# Shaping a nanobody against a DinB-like protein

A glutamate sits on a loop of the target, its negative charge flanked by aromatic residues at a site built from loops and helices. The target is a DinB-like domain-containing protein from unclassified Acidobacteriota, possibly just one domain of it. All structures and outcomes here are computed predictions, not measurements.

Target: MKRKPTTRRKAVPKKDPHRALRQQLAKLLDWQDAHLDFDAVVRDWPAALRGAQSPGAPHTPWQLLEHMRICQWDILDFSRNSAYRELEFSAYWPPTEAPPSEKAWEESLRAFRRDLEAMKKLVANPKTDVFARIPWGSGQTVLREALLAADHNAYHLGQVLLVRRLQGAWPRA

Starting nanobody: QVQLQESGGGLVQAGGSLRLSCAASGSISHFLFMGWYRQAPGKQREFVAISGMRHTKYAGSVKGRFTISRDNAKNTVYLQMNSLEPEDTAVYYCNVFLDDDEYWGQGTQVTVSA

Backbone model:
């Protein structure tokens, strides 16, 4: 008598019960379904306007974008670096209204993108316990930090887009 | 313009407790750092406690006795002061860093009698 072929399924490995949550956190950090993403807002910004003051806005495009980079980097560093040290308040903002050079502008954008990808990878990794308290914090979880990064980025990206439109610097079709 | 209003000071016996409050009003987009300083007669203003984005810090002389906390929905920071000593007698000032600016309250007197 021929035994059934060896198509019988092996014991199912333990599932990641938070897979959907991890996927949605990574999506939220880089959301494209409901508004423009970072790259769409910042692409081809005229150099002369990157440090221009806008009436009623307390910050220039450079100040907002570099603030976004610094804060995202700080959130990522806090989430994964046991030697994390909180910056002084003034260090969360750049010292000048305009980028000091074209290189500084490009480096800021590149660093923001790099750290965004690192944050997405951190939350998507099934070994990351997003609900655990970060040991060197005061009660914060990786989940809390991911939500903060997404919220803070979206908040300031809206300001950046509005300022760009008010400058007349929005690309034409 | 941010305006800060401290309350909760007063006279208390050594070993007693007080809770200070500082409510912020005006145009406020977010608070990153809120804290407390104090100034005793004839002395310089000194750091007491600060609530940063993720960490609190305390002056060594108050650690274990004072607790800073905040209610972001009410834009209010608190200082719970336990086991008060006569050396804690001072005017206590609220301090807030918001957007590139630093703000100070007008102060509330705390007096600890022996």
């Amino acid at each position: 008598m021929k035994r059934k072929p060896t198509t019988r399924r092996k014991a199912v490995p333990k599932k990641d019960p938070h897979r959907a949550l991890r996927q949605q956190l990574a999506k939220l950090l880089d959301w494209q379904d409901a508004h423009l993403d970072f790259d769409a807002v910042v692409r081809d910004w005229p150099a002369a306007l990157r440090g221009a003051q806008s009436p009623g806005a307390p910050h220039t495009p450079w100040q907002l974008l570099e603030h976004m980079r610094i804060c995202q980097w700080d959130i990522l560093d806090f989430s994964r670096n046991s030697a994390y040290r909180e910056l002084e308040f003034s260090a969360y903002w750049p010292p000048t209204e305009a980028p000091p050079s074209e290189k500084a502008w490009e480096e800021s954008l590149r660093a923001f993108r790099r750290d965004l990808e690192a944050m997405k990878k951190l939350v998507a990794n099934p070994k990351t316990d997003v609900f655990a308290r970060i040991p060197w914090g005061s009660g914060q979880t990786v989940l809390r930090e991911a939500l903060l990064a997404a919220d803070h980025n979206a908040y300031h990206l809206g300001q950046v887009l509005l300022v760009r439109r008010l400058q007349g610097a929005w690309p034409r079709a | 313009q941010v305006q800060l209003q401290e309350s909760g000071g007063g006279l208390v016996q050594a070993g007693g407790s007080l809770r200070l409050s500082c409510a912020a009003s005006g145009s406020i987009s977010h608070f990153l750092f809120m804290g407390w300083y104090r100034q005793a007669p004839g002395k310089q203003r000194e750091f007491v406690a600060i609530s940063g984005m993720r960490h609190t810090k305390y002056a060594g002389s108050v650690k274990g006795r004072f607790t800073i906390s905040r209610d972001n929905a009410k834009n209010t920071v608190y200082l719970q002061m336990n086991s008060l000593e006569p050396e804690d007698t001072a005017v206590y000032y609220c301090n807030v860093f918001l957007d590139d600016d630093e703000y100070w309250g007008q102060g509330t007197q705390v007096t600890v009698s022996a």

Numbering runs sequentially along each chain, without an antibody scheme. Each trial mutates the current lead, initially the starting nanobody.

## The binder's CDR2 and CDR3

Problem: Trial 1 introduces H to G at position 55 (CDR2) and F to K at position 97 (CDR3). Neither has known contacts, since the starting nanobody cannot be placed reliably. What happens to binding?

Solution: Predicted binding decreases. The variant's placement is also uncertain, so contacts offer no explanation.

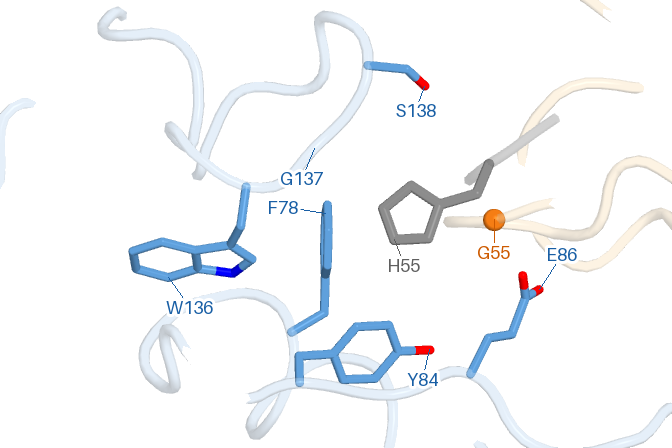
H to G at position 55 near target Y84, E86 and W136, with the old side chain gray, the new one orange and target residues blue. These views use one predicted model apiece and draw its polar contacts as dashes; only those that persist from model to model count as bonds in the text.

Problem: Is it true that R to Y at position 54, another CDR2 residue without established partners, would leave binding unaffected?

Solution: No, binding is predicted to drop. An aromatic ring replaces a positive charge, and still no dependable pose emerges.

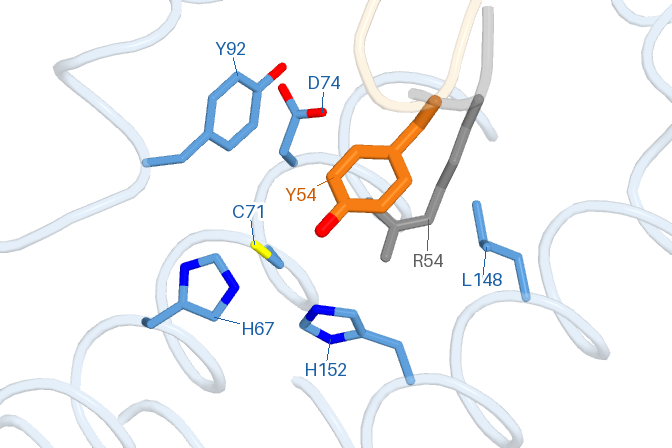
R to Y at position 54 near target D74, Y92 and H152, with the old binder laid onto the new pose.

Problem: With R to T at position 54 instead, does the binder become less sticky?

Solution: Yes, it is modelled as less sticky, and its pose stays unresolved. Both replacements remove the arginine's charge, which may be what matters.

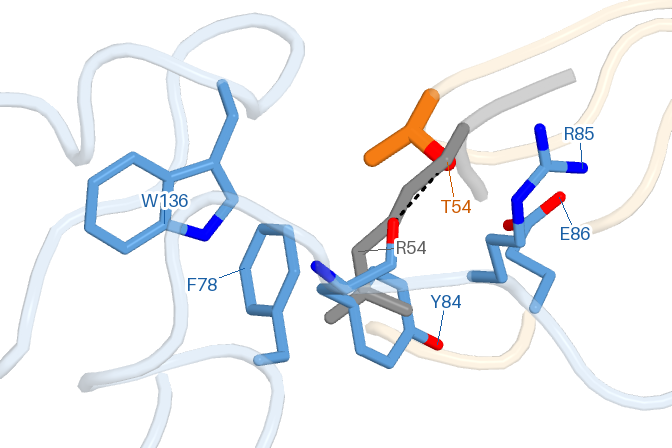
R to T at position 54 near target F78, Y84 and E86, with the old binder laid onto the new pose.

Problem: Trial 4 combines H to S at position 55 with D to N at position 100 (CDR3), neither yet placed against the target. Is this a stronger binder?

Solution: Yes, it is predicted to be stronger, and it becomes the current lead. Binder S55 hydrogen-bonds to target E86, and binder N100 rests against target W93. A hydroxyl suits a carboxylate, and losing a negative charge may help near an acidic loop, but neither mutation is tested alone.

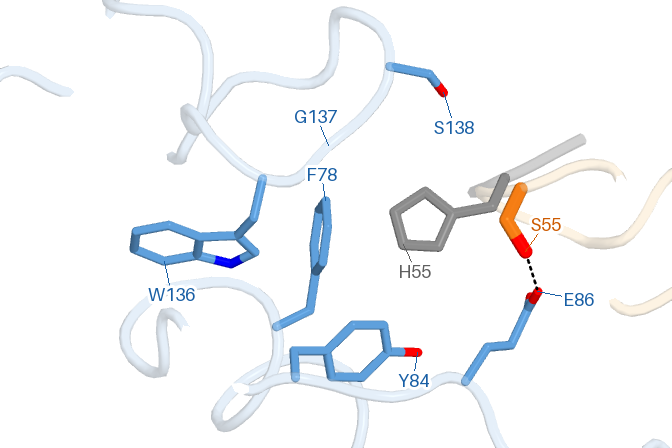
H to S at position 55 near target Y84, E86 and W136.

## CDR1 and the target's helices

Problem: Binder H30 lies against target L148 and H152, and binder F31 against target C71 and H152. How do H to W at position 30 and F to P at position 31 affect recognition?

Solution: Predicted recognition improves greatly, and both mutations join the current lead. W30 spans target C71, I75, L148 and H152, with a backbone hydrogen bond to H152, while P31 meets target F89 and Y92. The large indole probably fills this mostly nonpolar patch, and proline may stiffen the loop. Together they outweigh lost contacts from binder M53 and R54 to target Y92, Y84 and S138.

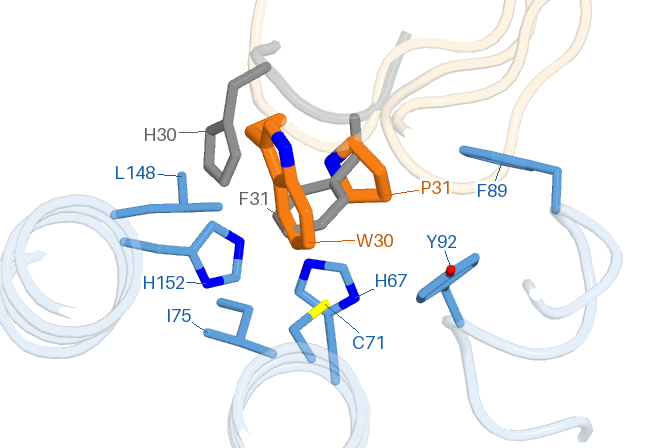
H to W at position 30 and F to P at position 31 among target C71, I75, F89, Y92, L148 and H152.

## Around the target's F89

Problem: Binder K57 (CDR2) forms a salt bridge with target E88, and binder F97 leans on target F89. What happens with K to A at position 57 and F to H at position 97?

Solution: Predicted binding falls sharply. H97 still meets F89, but A57 has no lasting partner, and binder P31 leaves F89 for target H67. Binder R54 gains a hydrogen bond to target Y84. The missing salt bridge is a plausible cause, though it is not isolated.

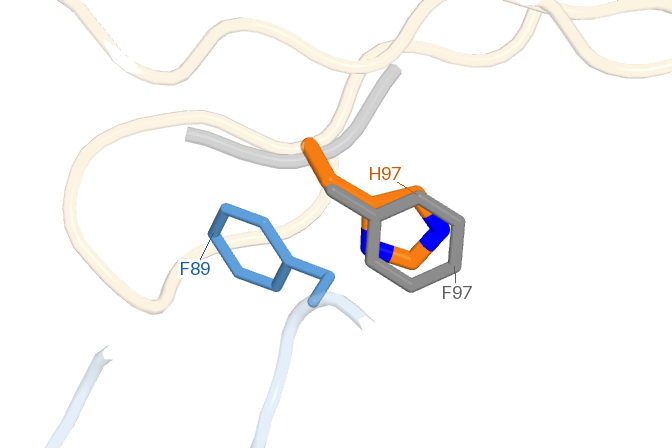
F to H at position 97 beside target F89.

Problem: Would F to K at position 97 alone, replacing the ring against target F89, leave binding unaffected?

Solution: No, binding is expected to rise, and K97 enters the current lead. It still packs against F89, so this contact needs no ring, and its charge may suit the acidic loop. Binder R54 hydrogen-bonds to target Y84, but it also does so in trial 6, so the contacts leave the gain partly unexplained.

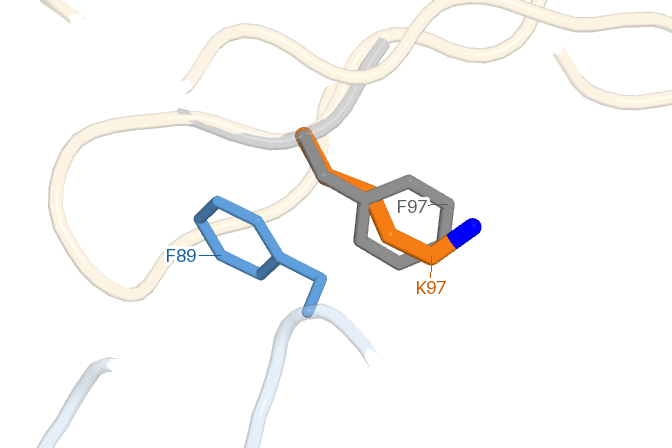
F to K at position 97 beside target F89.

Problem: Binder F33 (CDR1) nestles against target E86, F89 and Y92, and binder N100 against target W93. With F to H at position 33 and N to D at position 100, is the binder less sticky?

Solution: Yes, far less sticky in the prediction. H33 keeps F89 and hydrogen-bonds to E86 but loses Y92, while D100 stays on W93. The pose shifts: binder D99 reaches target H67 and binder M53 reaches Y92, but binder W30 loses target C71, I75 and its bond to H152. The new contacts seemingly cannot replace that nonpolar packing.

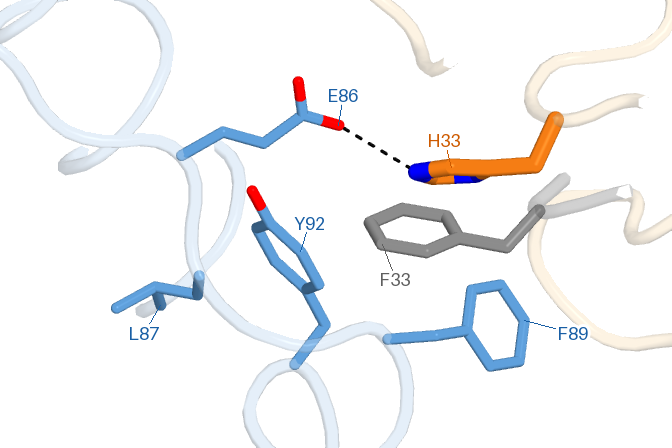
F to H at position 33 near target E86, F89 and Y92.

Problem: Binder L98 (CDR3) only grazes target F89. Does L to W at position 98 make a stronger binder?

Solution: No, it is predicted to be much weaker. W98 makes no closer contact, while binder W30 and S55 lose their backbone bonds to target H152 and E86, and binder P31 slips off F89. The extra bulk probably disturbs how the loops sit.

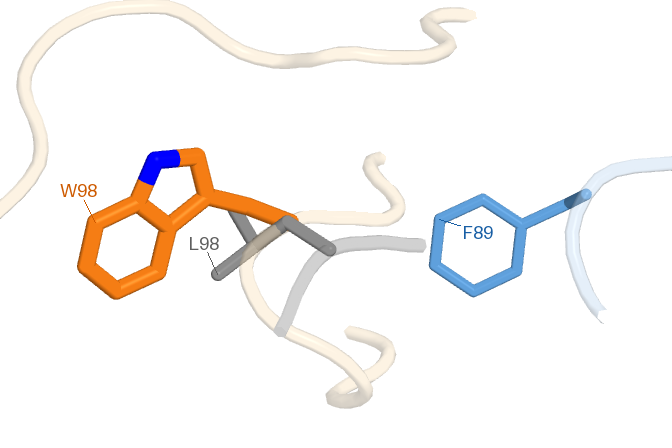
L to W at position 98 beside target F89.

## The target's loops, from E86 to W93

Problem: Binder S55 hydrogen-bonds to target E86 through both backbone and side chain, and binder K57 pairs with target E88. How do S to K at position 55 and K to L at position 57 affect recognition?

Solution: Modelled recognition suffers badly. K55 keeps only the backbone bond, and L57 finds no stable contact. Moving the positive charge along the loop apparently replaces neither the hydroxyl nor the salt bridge.

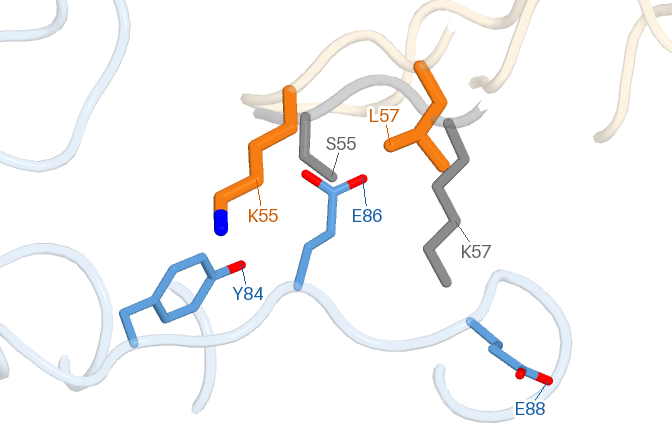
S to K at position 55 and K to L at position 57 near target Y84, E86 and E88.

Problem: Trial 11 introduces F to L at position 33, which touches target E86, F89 and Y92, and S to R at position 55, which bonds to E86. What happens to binding?

Solution: Predicted binding decreases steeply, and the binder can no longer be placed with confidence. Losing the ring, crowding position 55, or both could be responsible.

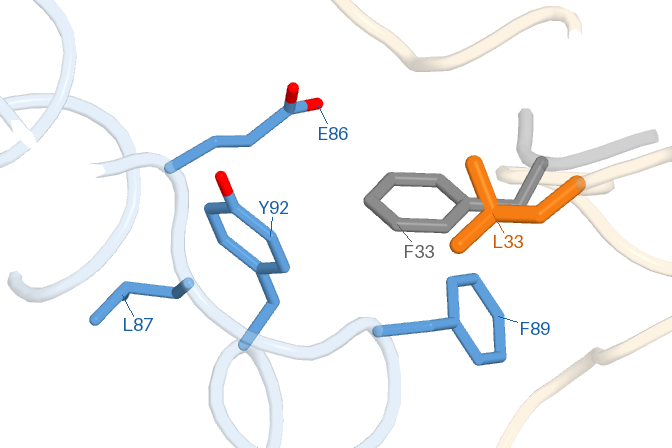
F to L at position 33 near target E86, F89 and Y92.

Problem: Binder G52 (CDR2) brushes target E86, and binder K97 lies along target F89. Would G to Y at position 52 with K to Y at position 97 leave binding unaffected?

Solution: No, computed binding drops heavily. Y52 packs against target E86 and E88 and hydrogen-bonds to E88, Y97 keeps F89, and binder R54 presses on E86. However, binder P31 loses F89 and binder F33 loses E86, suggesting that the added bulk displaces established packing.

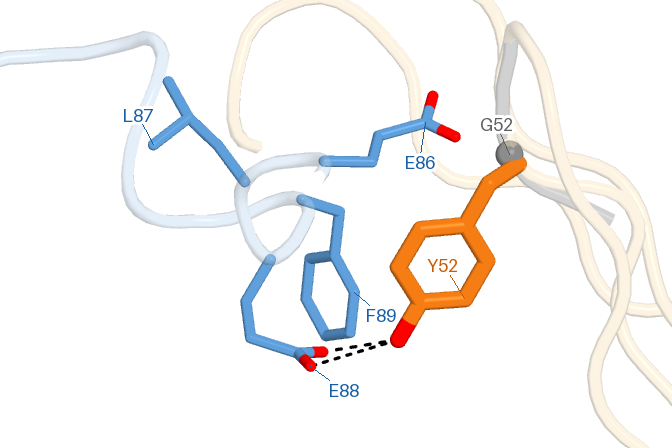
G to Y at position 52 near target E86, E88 and F89.

Problem: Binder M53 (CDR2) makes a backbone hydrogen bond to target E86, which S55 also holds. With M to P at position 53 and S to H at position 55, is the binder less sticky?

Solution: Yes, it is predicted to be less sticky. P53, lacking an amide hydrogen, merely rests on E86. H55 keeps its backbone bond and reaches target Y84 and the W136 backbone, while binder R54 bonds to target S138. These gains apparently fail to offset the lost bonds to E86 and the loosened packing of binder P31 and F33.

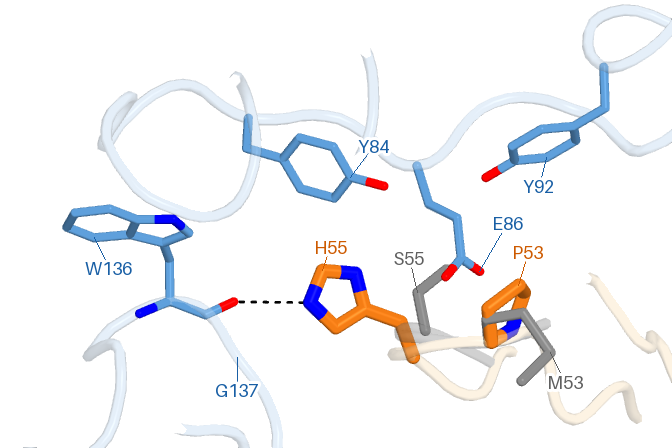
M to P at position 53 and S to H at position 55 near target Y84, E86 and W136.

Problem: Binder L98 skims target F89, and binder D99 skims target H59, F89 and W93. Do L to W at position 98 and D to H at position 99 make a stronger binder?

Solution: No, the prediction is a far weaker one. Both contacts stay glancing, although H99 extends toward target Y155 and H156, and binder P31 gains target H67. As in trial 9, binder W30 loses its bond to target H152, which points to W98 as a likely cause.

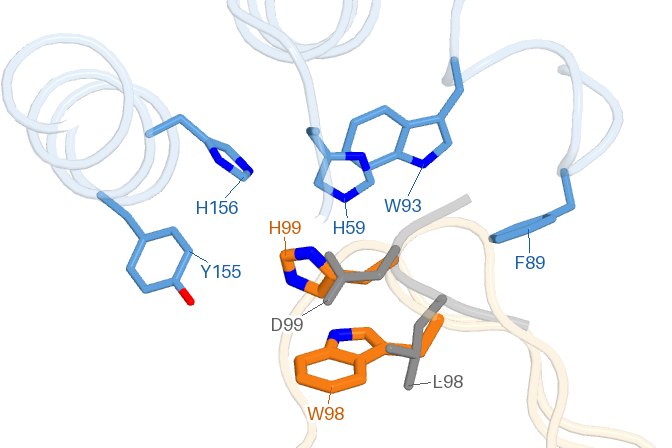
L to W at position 98 and D to H at position 99 near target H59, F89, W93 and H156.

Problem: How does S to V at position 55, replacing the serine bonded to target E86, affect recognition?

Solution: Predicted recognition suffers. V55 touches E86 but makes neither hydrogen bond, and binder P31 picks up target H67. This single mutation suggests that a small polar side chain suits the carboxylate better than a branched nonpolar one.

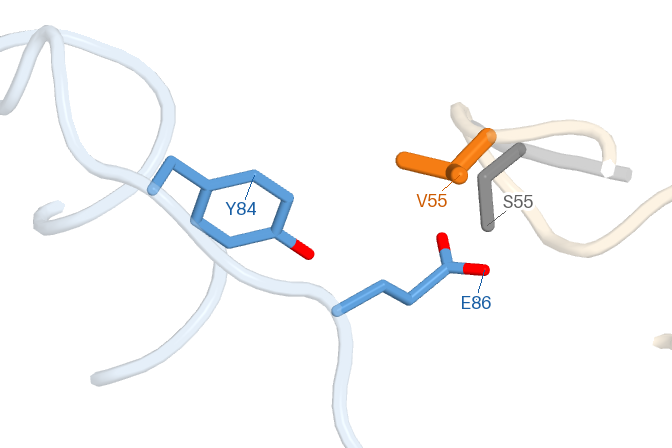
S to V at position 55 near target Y84 and E86.

## The whole interface

The best design comes from trial 7 and carries W30, P31, S55, K97 and N100. It has a confidently modelled interface and is predicted to bind far better than the start.

Final nanobody: QVQLQESGGGLVQAGGSLRLSCAASGSISWPLFMGWYRQAPGKQREFVAISGMRSTKYAGSVKGRFTISRDNAKNTVYLQMNSLEPEDTAVYYCNVKLDNDEYWGQGTQVTVSA

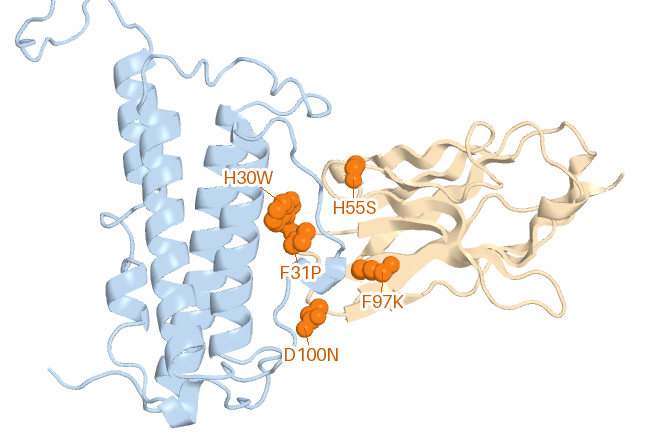
The final complex, with the target pale blue, the binder pale orange and side chains that differ from the start as orange spheres.

On the target's helices, the predictions favor a large aromatic at binder position 30, covering C71, I75, L148 and H152. Against target F89 and Y92, they favor binder P31 and F33, with K97 alongside F89 and N100 on target W93.

The target's acidic residues appear to want hydrogen-bond donors and well-placed positive charges. Target E86 takes the backbones of binder residues 53 to 55 and the S55 hydroxyl, and target E88 pairs with binder K57. Binder R54 forms salt bridges with target D74 and E145 and lies against F78 and Y84, despite the like charge of target R144 nearby.

The predictions argue against tryptophan at binder position 98 and valine at 55. Less certainly, since these mutations come in pairs, they disfavor bulk at 52 or 55, proline at 53, and giving up F33 or K57.